An exposed β-strand flanked by helices and loops poses a double chemical problem: its backbone needs hydrogen-bond partners, while the mixed nonpolar and charged side chains around it need a complementary surface. The target here, a HIT domain-containing protein from an unclassified Deinococcus, offers such a site to a 63-residue minibinder.

Target sequence: MTVRGCVICEKLAVLGTLPASENVWGTEHWAVVHAFDTALEGWLVLLSRTHALSYADLSDDAVQELGLVQKRLTDALRMVVGAQKTYAVTFAEHGDYPHLHVHVIPRMPDQAPEFKGPNIFKLLGVPADQAVSQERRNELAQQLNNHLNPKEQQ

Starting binder: MTNEEMAEYFSELGFPFVAVKNKKTGRYAMAQVSEPDEDGDDYTPEEMKKDSEEFLEENDDVY

Every structure and every verdict on binding below is computed, not measured.

At the start, the binder's second strand pairs with the target strand around Ala88 and Thr90. Its first helix lies against the target helix bearing Gly67, and its second helix and tail cover target Phe91. All mutations are in the binder. Each variant is made from, and compared with, the current lead, initially the starting design, and only variants that rank higher are carried forward.

Problem: What do Ser34→Asp, Pro36→Val and Val62→Thr do?

Solution: The variant ranks lower. In the binder's tail, Val62 rests against target Phe91 and Phe121 and makes backbone hydrogen bonds with Glu93 and His94. Threonine loses all of these, perhaps because its hydroxyl suits the aromatic patch poorly. Loop residue Asp34 gains a salt bridge to target Lys85, apparently too little compensation.

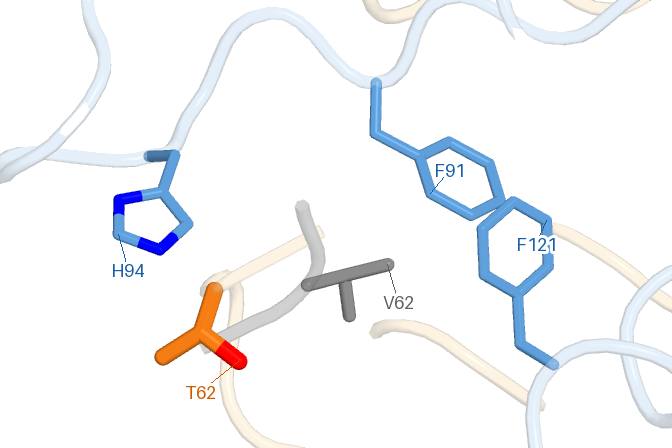
Val62→Thr, with the old side chain gray, the new one orange, and target Phe91, His94 and Phe121 blue. In every panel, a dashed line is a polar contact in that particular model; a bond that most other predictions lack is treated as absent in the text.

Problem: How do Tyr28→Ile, Met30→Phe, Gln32→Gly and Tyr63→His fare?

Solution: They are predicted to strengthen binding, and the variant becomes the current lead. On the pairing strand, Phe30 still meets target Tyr55 and adds a hydrogen bond from its backbone to Thr90. Gly32 gives up a bond to target Gln70 but stays paired with Ala88. Terminal His63 trades a bond to target His94 for one to His101. No single mutation can be credited.

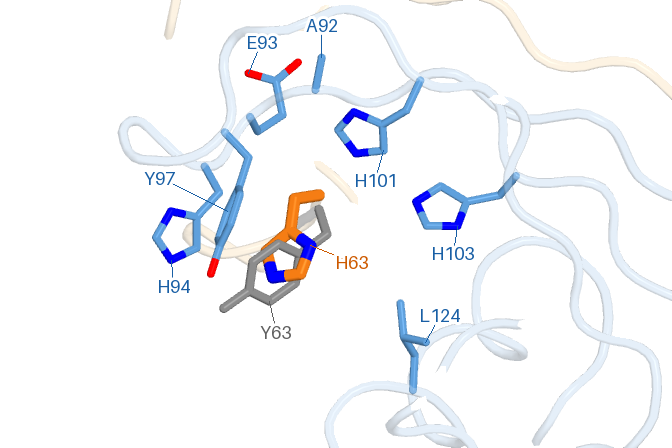
Tyr63→His among target His94, Tyr97, His101 and His103.

Problem: What follows from Ser11→Ala, Asn22→Ser and Ser52→Thr?

Solution: This variant ranks higher and takes over as the current lead. Ala11 has no stable target partner, Ser22 lets go of target Glu93, and Thr52 leaves Phe91. The benefit may be indirect, since binder Arg27 and Ile28 now bond to the target backbone at Phe91 and Ala92, extending the strand pairing.

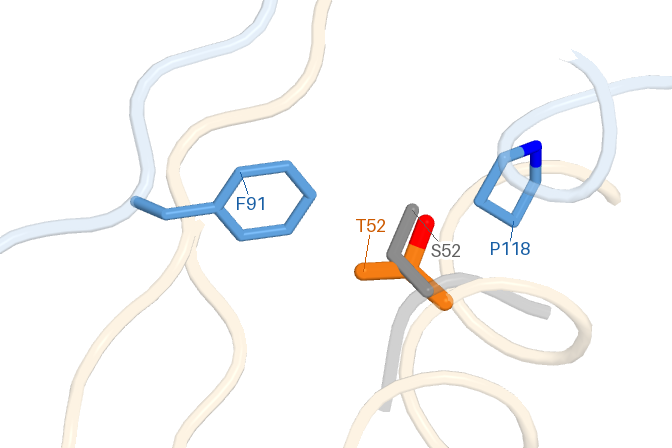
Ser52→Thr beside target Phe91 and Pro118.

Problem: What happens with Phe15→Trp, Ala31→Gly, Ser34→Val and Val62→Ala?

Solution: Predicted binding weakens sharply. Loop residue Phe15 reaches target Thr86, Tyr87 and Ala88, whereas the bulkier tryptophan contacts only the target helix. Val34 lacks the hydroxyl that bonds to target Thr86, and Ala62 no longer reaches Phe121. Any of these losses could contribute.

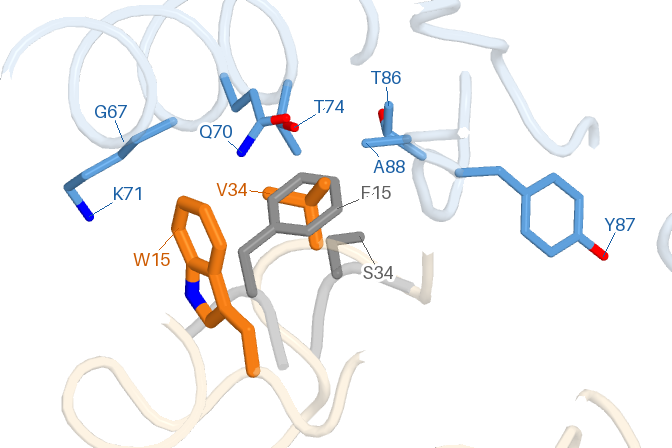
Ser34→Val and Phe15→Trp near target Gln70, Lys71, Thr86 and Ala88.

Problem: How do Ala31→Val and Pro45→Leu affect the design?

Solution: The pair ranks higher and joins the current lead. On the pairing strand, Ala31 only grazes target Val89, while valine, a good strand former, packs against it. Leu45, in the second helix, makes no lasting target contact, though nearby Met48 gains target Pro118. Either mutation may help.

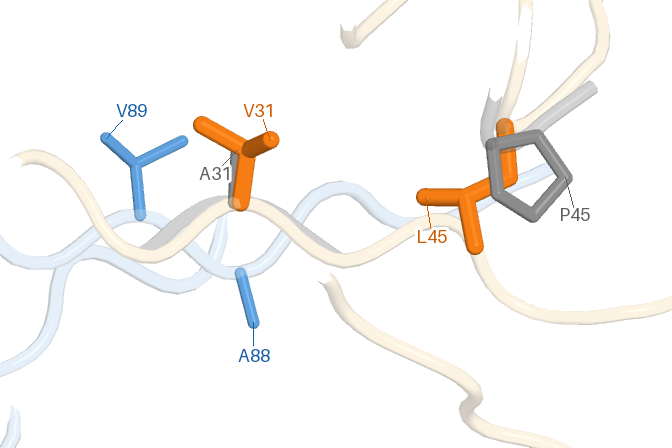
Ala31→Val and Pro45→Leu, with target Ala88 and Val89.

Problem: What comes of Leu13→Lys, Met48→Leu and Asp51→Glu?

Solution: Binding is predicted to weaken. Lys13 loses target Gly67, and branched Leu48 keeps Gly117 but loses Tyr87 and Pro118, suggesting that methionine's flexible reach is useful. Glu51 touches target Pro118 as aspartate does.

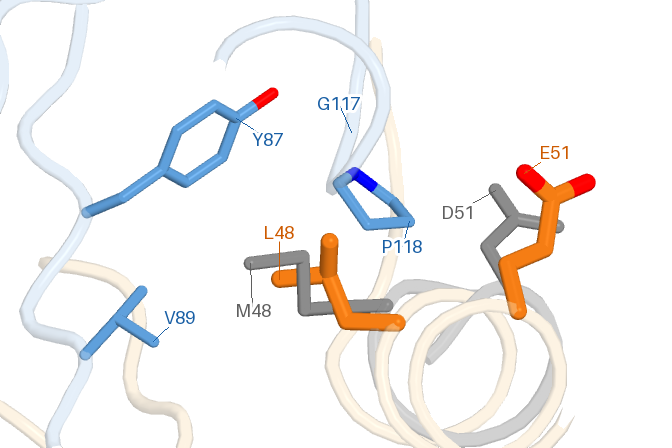
Met48→Leu and Asp51→Glu near target Tyr87, Gly117 and Pro118.

Problem: Where do Tyr9→Phe and Leu13→Met leave the design?

Solution: It ranks lower. Both sit in the first helix. Phe9 still lies against target Gln64 but has no hydroxyl to bond to its backbone, and Met13 exchanges Gly67 for Lys71. Even conservative swaps can remove a specific contact.

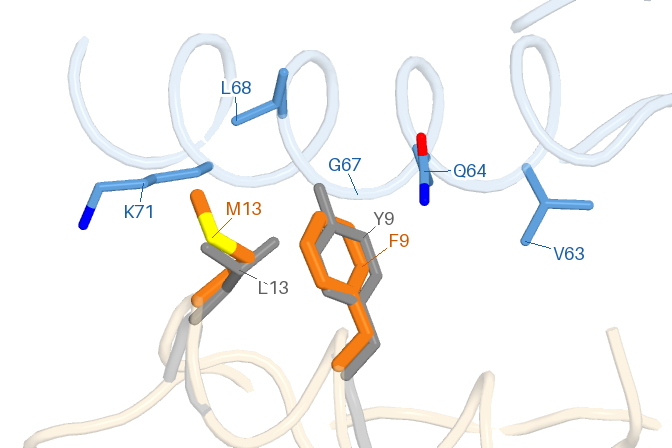
Leu13→Met and Tyr9→Phe along target Gln64, Gly67, Leu68 and Lys71.

Problem: What do Glu12→Ser and Ala19→Val do?

Solution: The ranking is essentially unchanged, and the current lead stays. These positions, in the first helix and first strand, have no persistent target contact before or after, which probably explains the tolerance.

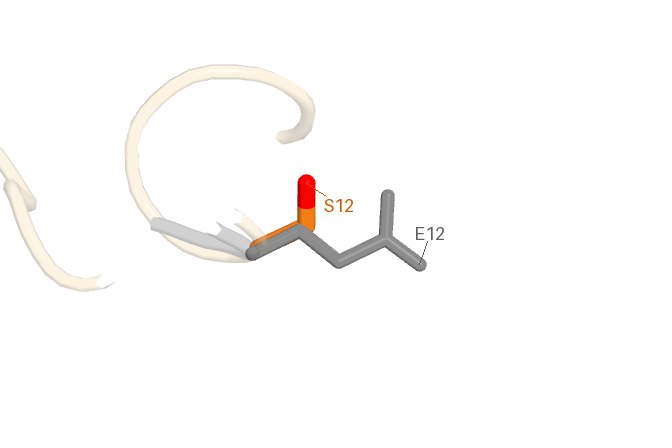
Glu12→Ser, with no target residue near enough to draw.

Problem: How do Leu13→Tyr and Phe15→Val fare?

Solution: They rank far lower. Tyr13 keeps leucine's partners and adds target Lys71, but Val15 retains only Gln70, losing Thr86, Tyr87 and Ala88. Valine seems too short to span the target's helix and strand.

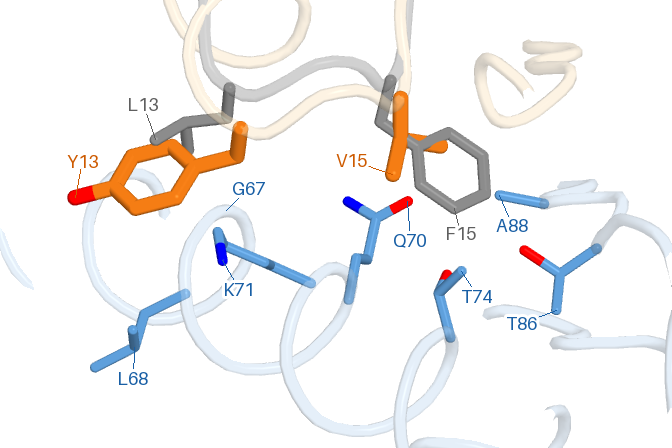
Phe15→Val and Leu13→Tyr with target Leu68, Gln70, Thr86 and Ala88.

Problem: What results from Phe30→Tyr, Gly32→Gln, Gly40→His and Asp41→Glu?

Solution: Weaker binding is predicted. Tyr30 adds target Ala92, and Gln32 restores the bond to Gln70. However, loop residue Asp41 forms salt bridges with target Lys85 and Arg107, and glutamate loses both despite its identical charge, so geometry probably matters here.

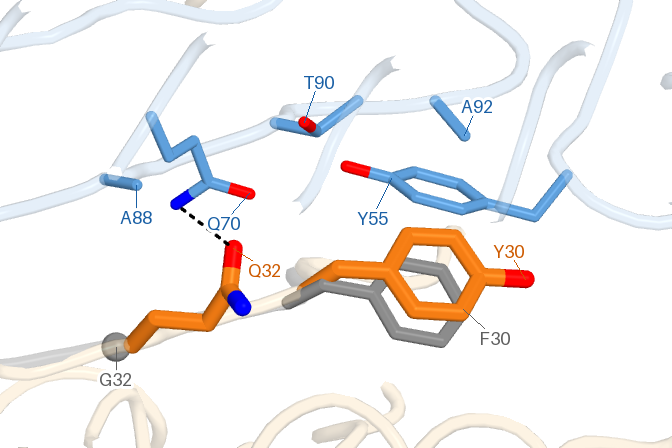
Phe30→Tyr and Gly32→Gln facing target Tyr55, Gln70, Ala88 and Thr90.

Problem: What happens with Phe10→Tyr, Val31→Ile and Ser34→Ala?

Solution: The variant ranks much lower. Ile31 slips off target Val89, and Ala34 loses its hydrogen bonds to Thr86, plausibly loosening the strand pairing. In the first helix, Tyr10 bonds to the backbone of target Val63 but leaves Leu66.

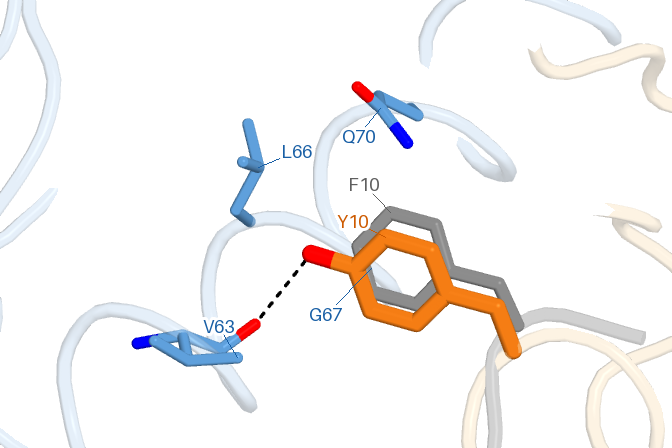
Phe10→Tyr beside target Val63, Leu66 and Gly67.

Problem: How do Val31→Leu, Leu56→Ala and Asp61→Pro affect the design?

Solution: They are predicted to weaken binding greatly. Leu31 still contacts target Val89, but Ala56, in the second helix, no longer reaches Phe91. In the tail, proline, which has neither a backbone NH nor a polar side chain, loses Asp61's hydrogen bonds to target His94. These two losses are the likelier causes.

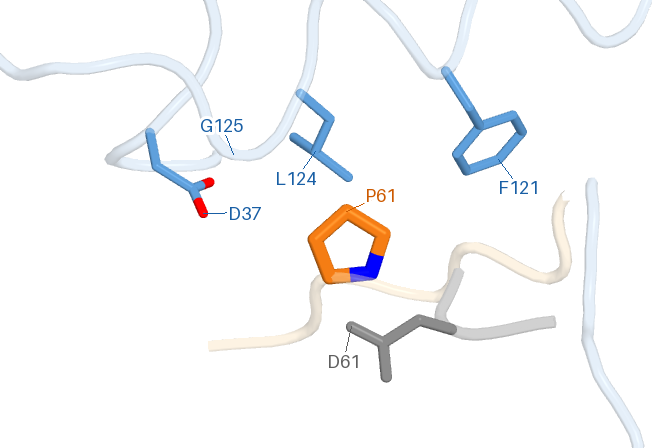
Asp61→Pro, with the old binder overlaid on the new pose, near target Phe121 and Leu124.

Problem: What comes of Met1→Ile, Tyr9→Arg, Leu13→Asn and His63→Gln?

Solution: The ranking falls steeply. Along the target helix, Ile1 loses Asp60 and Gln64, Arg9 loses Gln64, and Asn13 loses Leu68. Gln63 gains bonds to target Tyr97 and His101 but leaves His94. Thinner coverage of the helix is a plausible cause.

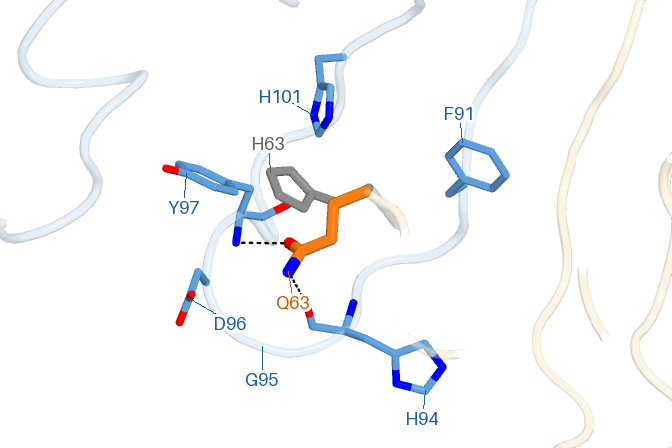
His63→Gln among target His94, Tyr97 and His101.

Problem: What do Leu13→Trp and Gly26→Ala do?

Solution: Modelled binding is much weaker. Trp13 shifts from target Gly67 to Lys71, perhaps too bulky for leucine's place, while Ala26, on the second strand, merely brushes Glu93. The contacts do not readily explain so large a drop.

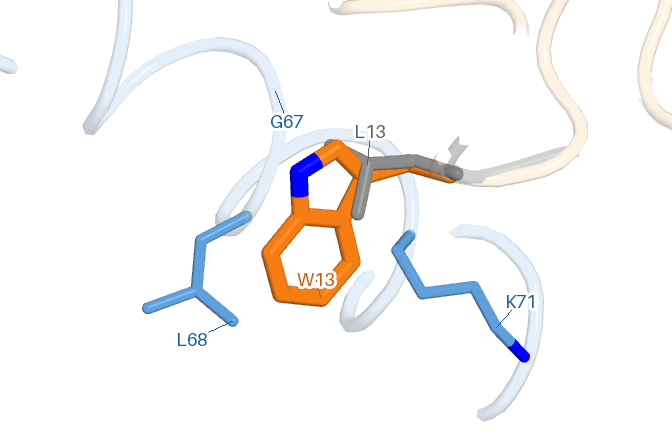
Leu13→Trp near target Gly67, Leu68 and Lys71.

Problem: Where do Ala29→His and Tyr43→Gln leave the design?

Solution: It ranks lower. Strand residue His29 adds target Ala92 and Glu93, but neighboring Ile28 loses its backbone pairing with Ala92. Loop residue Gln43 bonds to target Tyr87 and Arg107 while giving up tyrosine's packing against Lys116 and Gly117. The new polar contacts apparently do not repay these losses.

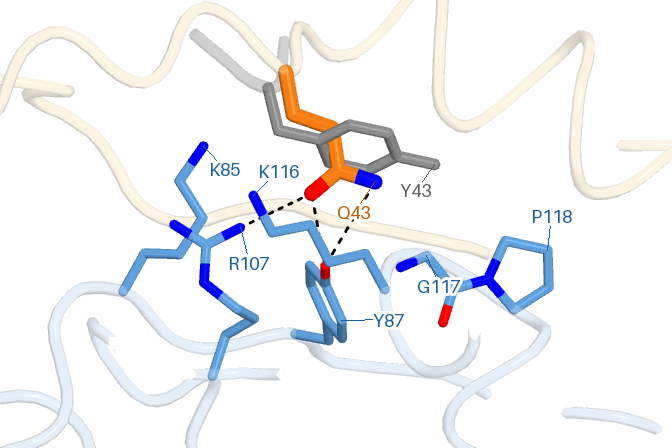
Tyr43→Gln with target Tyr87, Arg107, Lys116 and Gly117.

Problem: How do Phe10→Tyr, Phe30→Met and Gly40→Glu fare?

Solution: The combination is predicted to weaken binding. Tyr10 keeps its packing and adds bonds to the target backbone, but Met30 stops packing against target Thr90. Glu40 finds no partner, and the salt bridge to target Arg107 passes from binder Asp41 to Asp42, suggesting a disturbed loop.

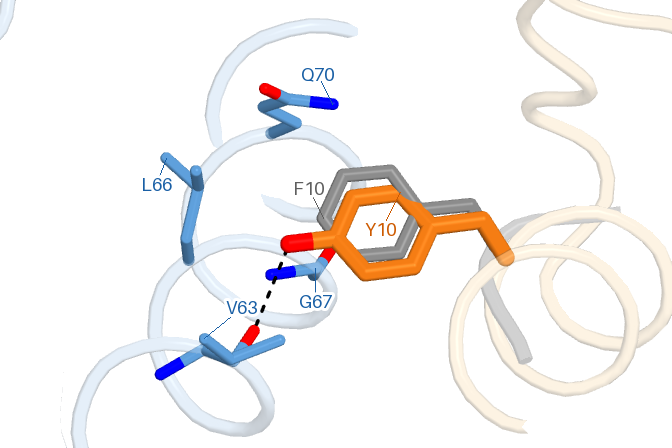
Phe10→Tyr with target Val63, Leu66, Gly67 and Gln70.

Problem: What follows from Pro36→Ala and Phe55→Ile?

Solution: This pair ranks far lower. In the second helix, Phe55 touches both target Phe91 and Pro118, while isoleucine holds only Pro118. Lost aromatic packing is a likely cause, although Ala36, now against target Lys85, may also make its loop more flexible.

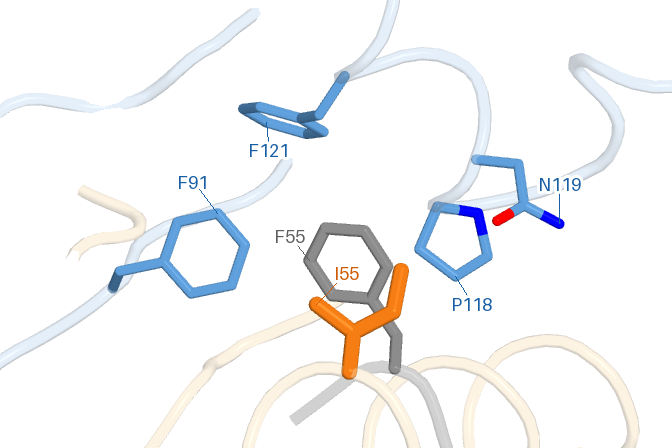
Phe55→Ile near target Phe91, Pro118 and Phe121.

Problem: What results from Met6→Tyr, Tyr43→Leu and Asp61→Asn?

Solution: Predicted binding weakens. In the first helix, Tyr6 trades contact with target Tyr55 for a bond to Asp60. Leu43 loses target Tyr87 and only skims tyrosine's other partners, again hinting that the ring matters. Asn61 holds target His94 through its backbone alone.

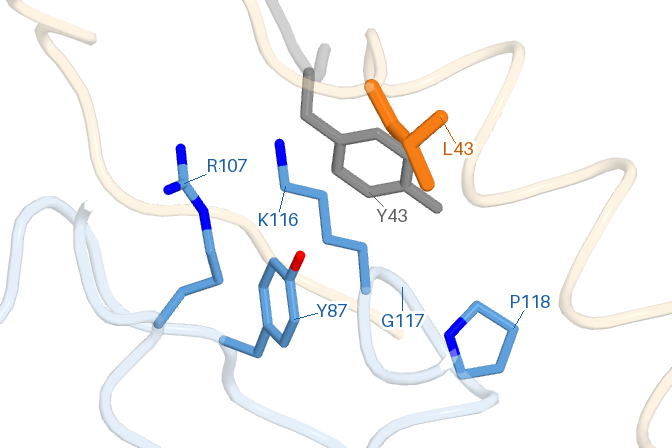
Tyr43→Leu beside target Tyr87, Lys116 and Gly117.

Problem: What happens with Phe10→Leu, Ser34→Asn, Asp41→Ser and Asp42→Glu?

Solution: The variant ranks much lower. Leu10 leaves target Leu66 and Gly67 for Tyr55, and binder Met1 loses its contacts, suggesting that the first helix shifts. Neutral Ser41 cannot keep the salt bridges to target Lys85 and Arg107. Asn34 preserves the bonds to target Thr86, and Glu42 stays unengaged.

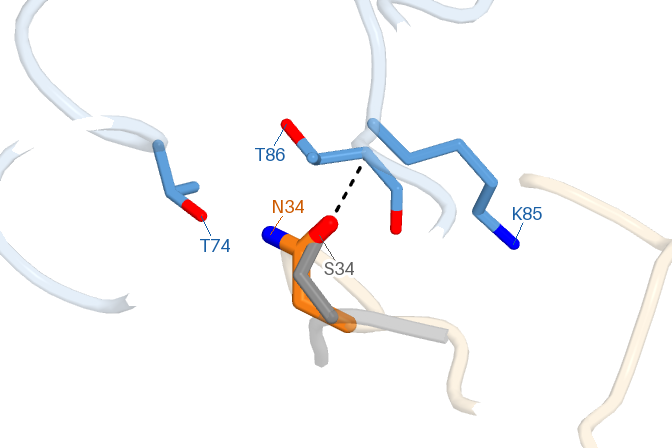
Ser34→Asn near target Thr74, Lys85 and Thr86.

The best design ranks far higher than the start and carries Ser11→Ala, Asn22→Ser, Tyr28→Ile, Met30→Phe, Ala31→Val, Gln32→Gly, Pro45→Leu, Ser52→Thr and Tyr63→His. Its interface is predicted with confidence.

Final binder: MTNEEMAEYFAELGFPFVAVKSKKTGRIAFVGVSEPDEDGDDYTLEEMKKDTEEFLEENDDVH

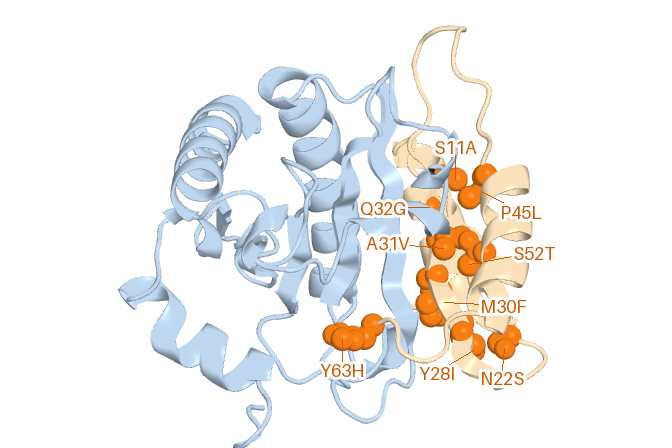
The final complex, with the target pale blue, the binder pale orange, and side chains that differ from the start as orange spheres.

Because mutations always come in groups, preferences at single positions are inferences. The predictions favor a binder strand paired along target Thr86 to Ala92, with Phe30 over Tyr55, a compact Val31 against Val89, and a hydrogen-bonding side chain such as Ser34 at Thr86. On the target helix, they favor binder Tyr9's hydroxyl and the nonpolar Met1, Met6, Phe10 and Leu13, with Phe15 bridging to the target strand. Around target Phe91 and Pro118, they favor hydrophobic cover from binder Met48, Phe55, Leu56 and Val62. At the edges, they favor binder Asp41 by target Lys85 and Arg107, Tyr43's ring against Tyr87, and Asp61 and His63 at His94.

The predictions disfavor shrinking these hydrophobic side chains or making them polar, enlarging binder Leu13 or Phe15, disturbing the Asp41 loop, and trading established packing for extra side-chain hydrogen bonds.